# Minibinder notes: DMP19 C-terminal domain-containing protein (Flavobacteriaceae)

Target sequence: MTEIDFALNQTQDTEIIELVGTVLWNKSSELGSFEALSPPEQTFIYIDIFESELLNGGLFDFFYNTSGAYAHQVLEAYQAIGAYDSVNIVAQAIHCFPELPIPKDIFKRRSYMANLDDTIKTQWENLEVSFLDSKEDIVALLITYIKAHKTRFEY

Starting binder sequence: SDEILEFFLKSLKNALDQIIEKIEESDDDDDDDDDDEIIELVIHTLMAIVRRLFLHIRKQQQQQ

Everything below is computed: both the structures and the binding outcomes are a model's predictions from the interface, and nothing here has been measured.

## Helix 2 against Thr22 and Ser29

The first candidate carries I49V. Ile49 sits on the binder's second helix, where it packs on the target's Thr22. The parent sequence, meaning the best design so far, is here the starting binder. The I49V change is predicted to hurt binding badly, so the parent sequence stays as it is. The model no longer places this binder with confidence, which leaves no new contacts to compare. Valine is slightly smaller than isoleucine and may fill the space against Thr22 less well, though so large a drop is more than the contacts explain.

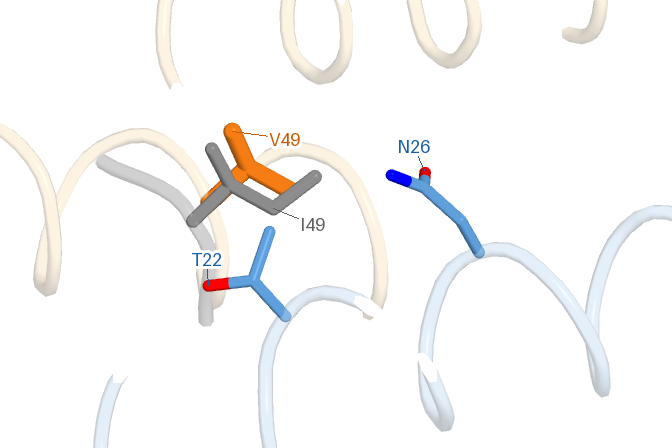
Close-up of I49V, with the old side chain in gray, the new one in orange and the target's Thr22 and Asn26 in blue. The close-ups each come from a single predicted structure, whose polar contacts are dashed; a bond that most other predictions lack is treated as absent in the text.

The next candidate is V42R, also on helix 2. Val42 lies at the edge of the interface and makes only slight contact with the target's Ser29. Relative to the parent sequence, V42R is predicted to strengthen the association with the target, and it is carried forward. Arg42 now packs on Ser29 and its side chain hydrogen-bonds to that residue's backbone. Elsewhere, the binder's Arg51 gains a salt bridge with the target's Asp48, while Ile4 loses its packing on Phe6. A long, polar side chain probably suits this edge better than a short greasy one.

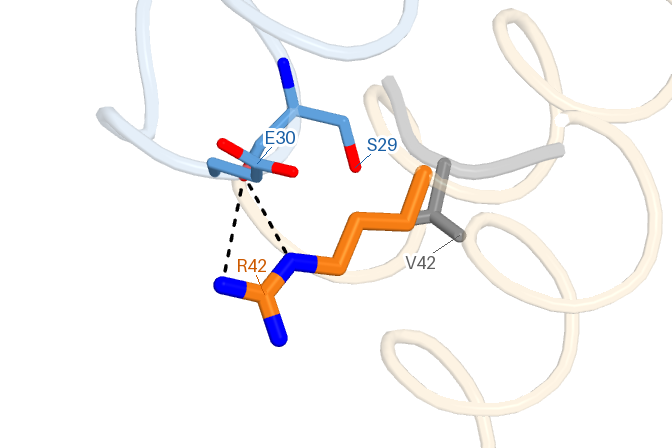
Close-up of V42R beside the target's Ser29 and Glu30.

## Phe7 and the far end of helix 2

The candidate F7K/Q63V changes both helices. Phe7, on helix 1, packs on the target's Glu3, Phe6, Leu19, Thr22 and Val23, whereas Gln63, near the binder's C-terminus, only grazes Gln12. Variant F7K/Q63V on the binder: predicted affinity falls sharply relative to the parent sequence, which is kept. No confident placement results, so neither new side chain can be assigned contacts. A likely reason is that lysine puts a charge where an aromatic ring had met mostly hydrophobic neighbors, but the two changes are not separated.

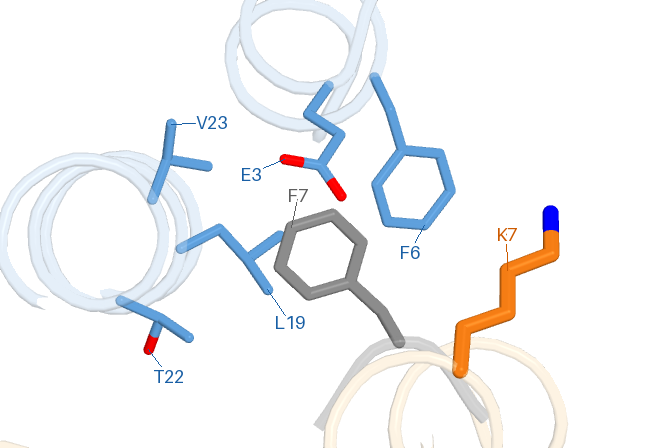
Close-up of F7K, laid onto the earlier design's pose, with the target's Glu3, Phe6, Leu19, Thr22 and Val23.

F54R comes next, at a helix 2 position where Phe54 has no steady contact with the target. Predicted binding to the target after F54R: reduced, tentatively. The parent sequence keeps Phe54. Arg54 does not reach the target either, and the other shifts look favorable: the binder's Arg52 adds packing on Thr22, and Lys59 gains a hydrogen bond to Thr14. The contacts therefore do not explain the loss.

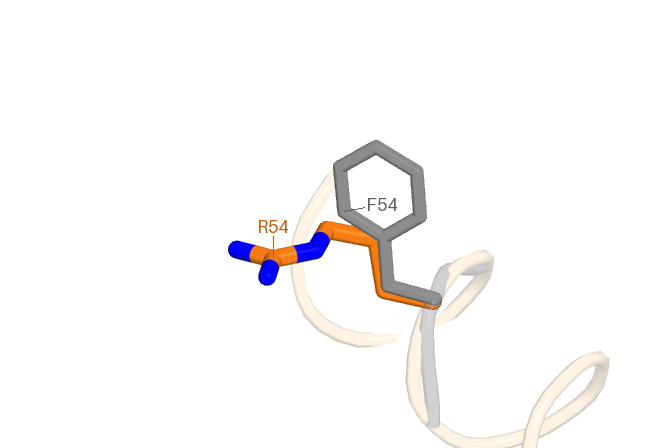
Close-up of F54R, where no target residue is close enough to be drawn.

## The Ser29 and Glu18 patches

Q18L/L41N alters one residue on each helix. Gln18 packs on the target's Ser29 and Glu30, hydrogen-bonds to both, and also bonds to the backbone of Glu30. Leu41 packs on Ser29, Gly32, Ser33 and Phe34. In the model, Q18L/L41N seems to diminish affinity strongly, and neither change is kept. Leu18 still packs on Ser29 and Glu30 but has no hydrogen bonds, and Asn41 has no steady contact. Swapping a greasy residue for a polar one at 41 may cost the packing near Phe34, although the pair cannot be divided.

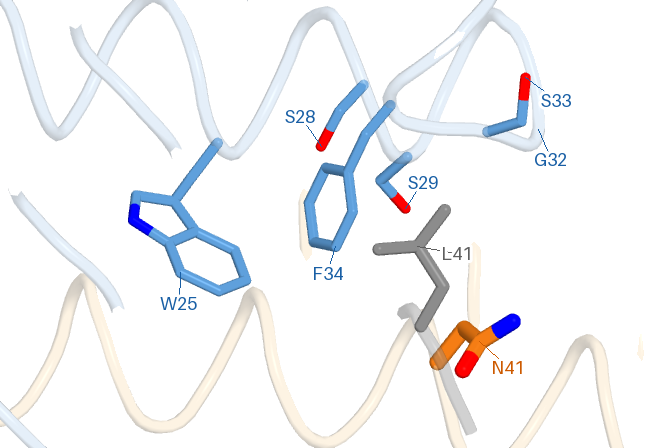
Close-up of L41N near the target's Trp25, Ser28, Ser29, Gly32, Ser33 and Phe34.

Q18P/R52E returns to Gln18, with the contacts just described, and adds Arg52 on helix 2. Arg52 forms a salt bridge with the target's Asp48, packs on Glu18 and Gly21, and hydrogen-bonds to the backbone of Glu18. The Q18P/R52E change is predicted to hurt binding severely, and the parent sequence stands. Pro18 loses steady contact; Glu52 packs on Glu18 and Thr22, close to the negative charges of Glu18 and Asp48. Phe7 also loses Thr22, and Asn14 loses its hydrogen bonds to Asn26 and Glu30. Repulsion between like charges at 52 is a plausible cause, as is proline's poor fit within a helix.

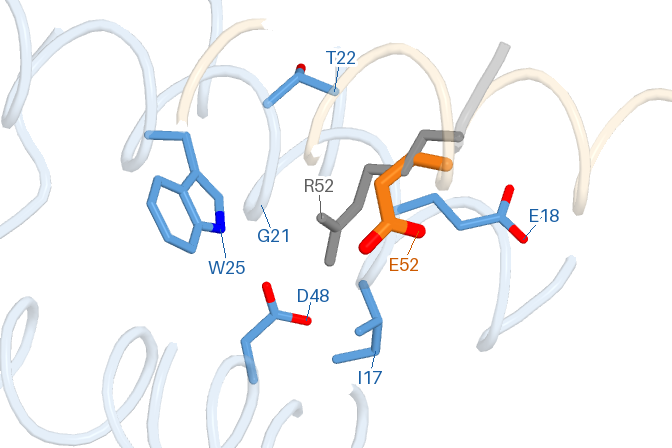
Close-up of R52E with the target's Ile17, Glu18, Gly21, Thr22, Trp25 and Asp48.

F8L/R52P pairs another change at Arg52 with one at Phe8, a helix 1 residue that packs on the target's Leu19 and Thr22. Relative to the parent sequence, F8L/R52P is predicted to weaken the association with the target greatly, so both original residues remain. Leu8 now packs on Glu18 instead, and Pro52 makes no steady contact. Ile4 loses Leu19, Phe7 loses Thr22, and Leu41 trades Ser33 for Trp25. Proline removes arginine's charge and tends to disrupt helices, which may account for much of this, but F8L is not tested separately here.

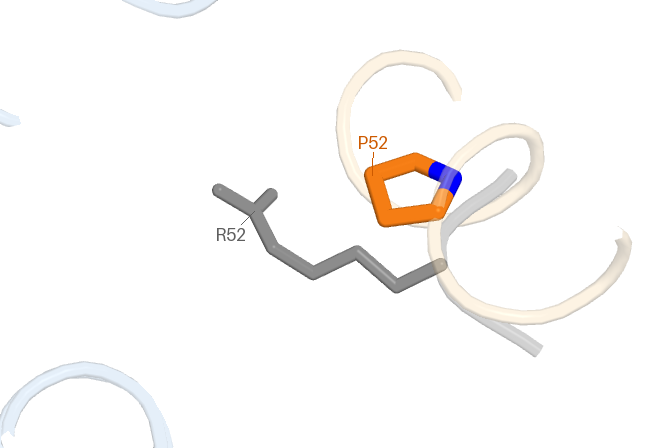
Close-up of R52P, with the old binder laid onto the new pose and no target residue close enough to be drawn.

## Around Trp25 and Asn26

T45V is a single change on helix 2. Thr45 packs on the target's Trp25, Asn26 and Ser29, and its side chain hydrogen-bonds to the backbone of Trp25. Variant T45V on the binder: predicted affinity drops far below that of the parent sequence, which keeps Thr45. Val45 still packs on Trp25 and Ser29 but has no hydrogen bond. Leu41 also loses Ser29, Arg51 its salt bridge with Asp48, and Lys59 its hydrogen bond to Gln12. Valine may be a poor trade because it keeps threonine's bulk while giving up its polar group.

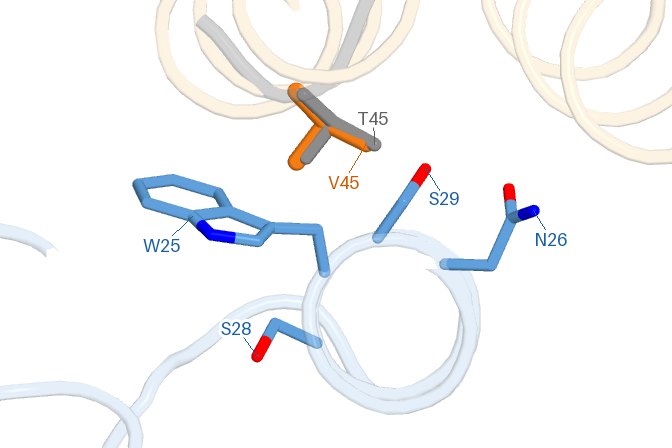
Close-up of T45V with the target's Trp25, Asn26, Ser28 and Ser29.

E3V/N14Q changes two helix 1 residues. The binder's Glu3 packs on the target's Phe6, and Asn14 hydrogen-bonds to Asn26 and Glu30. Predicted binding to the target after E3V/N14Q: unchanged, tentatively. Neither change is adopted. Val3 still packs on Phe6, while Gln14 packs on Asn26 without the hydrogen bonds. Ile4 loses Leu19, and Gln18 loses its bond to the backbone of Glu30. Packing on Phe6 may not need a charge at position 3, though one change could be masking the other.

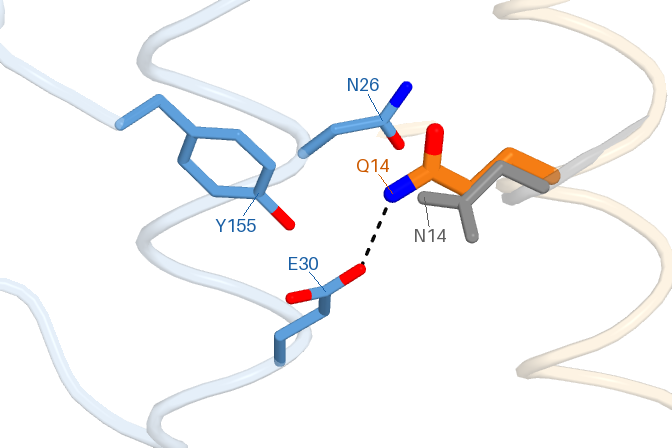
Close-up of N14Q with the target's Asn26, Glu30 and Tyr155.

N14R/T45A revisits both Asn14 and Thr45, whose contacts in the parent sequence are those given above. In the model, N14R/T45A seems to enhance affinity, and both changes are carried forward. Arg14 forms salt bridges with the target's Glu3 and Glu30, hydrogen-bonds to Asn26 and Tyr155, and packs on Asn26. Ala45 keeps only its packing on Trp25. Ile4 regains Phe6, Ser11 adds a hydrogen bond to Asn26, and Ile38 reaches Gly32; against that, Leu41 loses Ser29 and Gly32, and Lys59 loses its salt bridge with Glu15. Arginine's positive charge suits the acidic residues nearby, but the benefit cannot be assigned to either change alone.

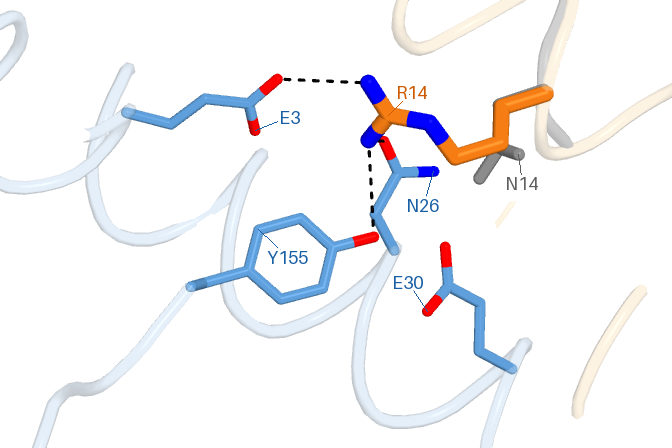
Close-up of N14R with the target's Glu3, Asn26, Glu30 and Tyr155.

L46F tests a helix 2 residue with no steady contact with the target. The L46F change is predicted to be neutral for binding, and the parent sequence keeps Leu46. Phe46 remains out of contact, while the binder's Ile49 adds packing on Trp25. One greasy residue replaces another away from the target, so a small effect is unsurprising.

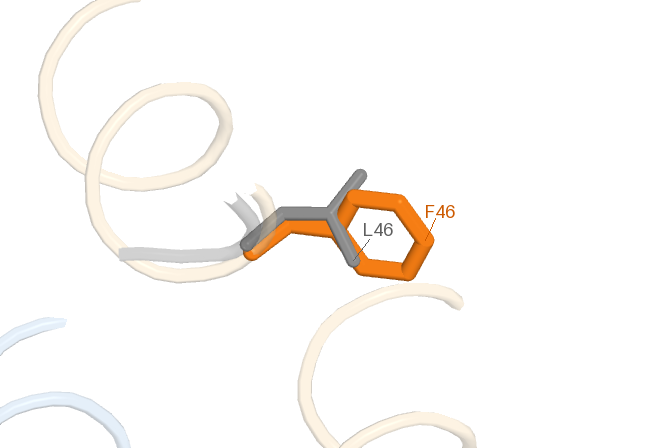
Close-up of L46F, where no target residue is close enough to be drawn.

## Arg52, Ala48 and Phe8

A15R/R52Y combines a helix 1 change with another at Arg52. Ala15 only brushes the target's Asn26. Arg52 now has salt bridges with both Glu18 and Asp48, packs on Glu18, Gly21 and Thr22, and bonds to the backbone of Glu18. Relative to the parent sequence, A15R/R52Y is predicted to weaken the association with the target drastically, and it is dropped. The model gives no reliable placement from which to read new contacts. Tyrosine lacks the positive charge that answers Glu18 and Asp48, a likely contributor, though the bulkier residue at 15 may matter too.

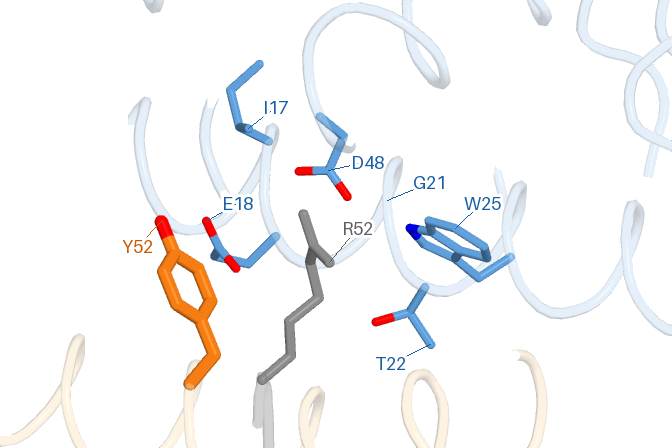
Close-up of R52Y, laid onto the earlier design's pose, with the target's Ile17, Glu18, Gly21, Thr22, Trp25 and Asp48.

A48F enlarges a small helix 2 residue that packs on the target's Trp25. Variant A48F on the binder: predicted affinity decreases relative to the parent sequence, so Ala48 stays. Phe48 still packs on Trp25, and Leu41 gains Ser29, but Arg52 loses its packing on Gly21. The larger ring may crowd a spot that alanine fits, disturbing its neighbors.

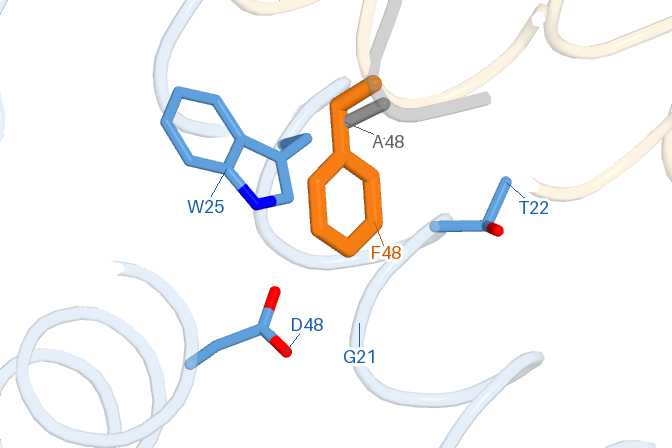
Close-up of A48F with the target's Gly21, Thr22, Trp25 and Asp48.

F8L/V50A brings back the change at Phe8, which packs on the target's Leu19 and Thr22, and adds one at Val50, which has no steady contact. Predicted binding to the target after F8L/V50A: improved, tentatively. Both changes enter the parent sequence. Leu8 packs on the same two residues, and Ala50 stays out of contact. Ile49 gains Trp25, Arg51 a salt bridge with Glu18, and Lys59 one with Glu15, while Ile4 loses Phe6. Leucine appears to be an adequate hydrophobic substitute at 8, but which change brings the gain is unresolved.

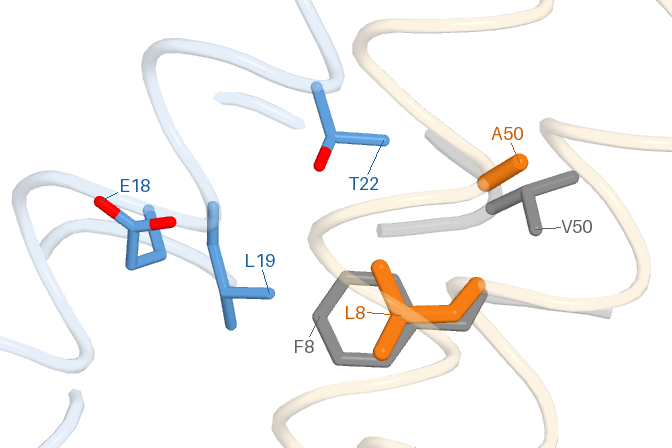
Close-up of F8L/V50A with the target's Glu18, Leu19 and Thr22.

## The acidic loop, His44 and helix 1

D35A/H44M joins two helix 2 changes. Asp35 has no steady contact with the target; His44 packs on Trp25. In the model, D35A/H44M seems to leave affinity intact, and neither change is taken up. Met44 packs on Trp25 and also on the target's Phe34 and Ile49, while Ala35 touches nothing. The binder's Arg51 loses its salt bridge with Glu18, which may offset methionine's extra packing.

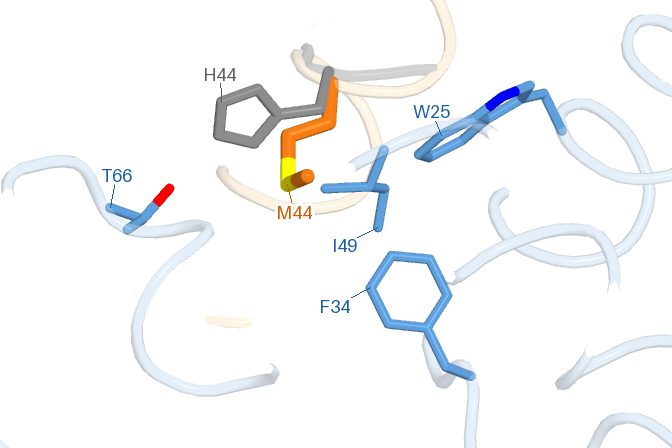
Close-up of H44M with the target's Trp25, Phe34, Ile49 and Thr66.

D31A changes a residue in the loop between the helices, with no steady contact with the target. The D31A change is predicted to be neutral for binding, and Asp31 is retained. Ala31 makes no steady contact either, consistent with a position that plays little direct part in the interface.

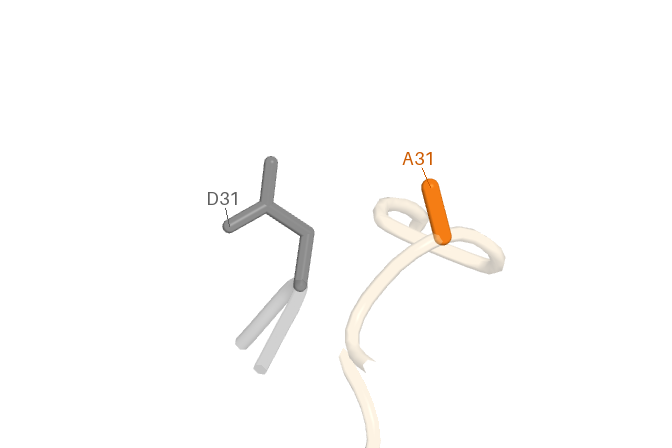
Close-up of D31A, with the old binder laid onto the new pose and no target residue close enough to be drawn.

L8R/A45G alters two residues already changed once. Leu8 packs on the target's Leu19 and Thr22, and Ala45 on Trp25. Relative to the parent sequence, L8R/A45G is predicted to weaken the association with the target very strongly, and it is rejected. The model finds no dependable placement for it. A charged arginine facing Leu19 is a likely problem, and glycine removes the side chain that had met Trp25; their shares are unknown.

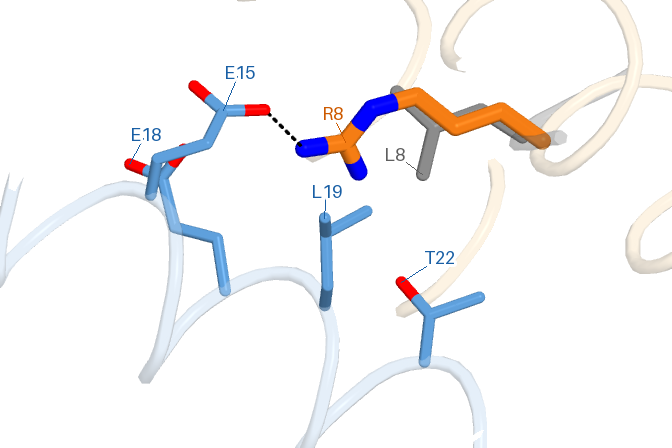
Close-up of L8R with the target's Glu15, Glu18, Leu19 and Thr22.

D30G/H44M pairs the methionine at 44 with a change to Asp30, a loop residue without steady target contact. Variant D30G/H44M on the binder: predicted affinity matches that of the parent sequence, which is left unaltered. Met44 again packs on Trp25, Phe34 and the target's Ile49, where His44 had only Trp25, and Gly30 remains clear of the target. The added hydrophobic contact brings no visible benefit, and the contacts do not say why.

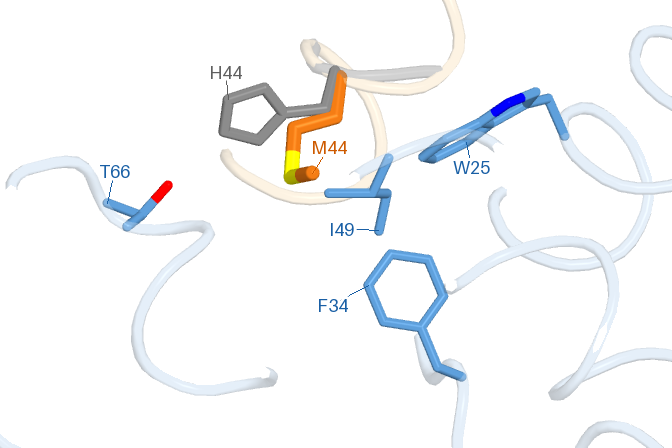
Close-up of H44M, here paired with D30G, with the target's Trp25, Phe34, Ile49 and Thr66.

Q18A/H44M places the same methionine beside a change at Gln18, which packs on Ser29 and Glu30 and hydrogen-bonds to Ser29 and the backbone of Glu30. Predicted binding to the target after Q18A/H44M: unchanged, tentatively. The parent sequence keeps Gln18 and His44. Met44 makes the same three contacts as before, and Ala18 hardly meets Ser29. Arg14 gains a salt bridge with Glu30 and a hydrogen bond to Tyr155 but loses Asn26; Ser11 also loses its side-chain bond to Asn26, and Arg42 its bond to the backbone of Glu30. Arg14's new polar contacts may compensate for those lost at 18.

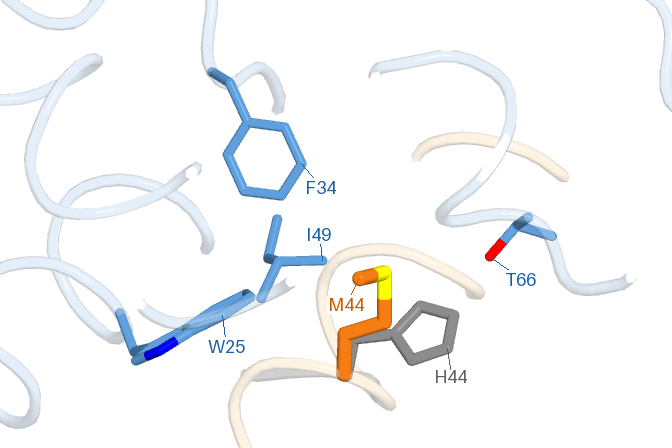
Close-up of H44M, here paired with Q18A, with the target's Trp25, Phe34, Ile49 and Thr66.

## What this target wants from a binder

The best design overall is the parent sequence as it now stands, carrying V42R, N14R/T45A and F8L/V50A. It is predicted to bind far better than the starting binder.

Final binder sequence: SDEILEFLLKSLKRALDQIIEKIEESDDDDDDDDDDEIIELRIHALMAIARRLFLHIRKQQQQQ

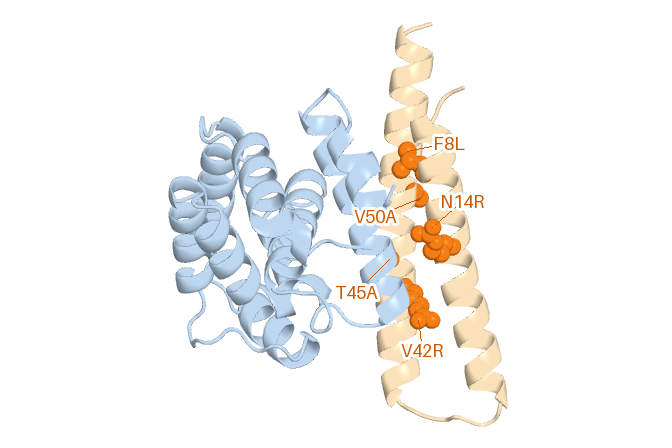
The whole final complex, with the target in pale blue, the binder in pale orange and the side chains that differ from the start as orange spheres.

The predictions favor a hydrophobic face on helix 1, with Phe7 and a leucine or phenylalanine at 8 meeting Phe6, Leu19, Thr22 and Val23 of the target. Lysine at 7 and arginine at 8 both appear in sharply weaker candidates, though each had a partner change.

On helix 2, isoleucine at 49 is favored over valine, a comparison made on its own. Trp25 is met by small residues: alanine at 48 is preferred to phenylalanine, and at 45 alanine is accepted in a better pair while valine alone is much worse. Glycine at 45 was tried only in a failed pair. Leucine at 41 covers Ser33 and Phe34, and its one polar replacement also failed in company. Methionine at 44 matches histidine without surpassing it.

Around this sits a rim that suits positive charge. Arginine at 52 faces Glu18 and Asp48, and glutamate, proline and tyrosine there all belong to far weaker pairs. Arginine at 42 helps by itself at Ser29; arginine at 14, near Glu3 and Glu30, helps alongside T45A. Gln18 looks replaceable by alanine, at least with methionine at 44.

What to avoid, then, is charge against the hydrophobic patch, negative charge near Glu18 and Asp48, extra bulk against Trp25, and proline within the helices, this last resting on paired changes only. The tested positions in the acidic loop tolerate change. Lack of contact is no guarantee of freedom, however: arginine at 54 is predicted to weaken binding without touching the target.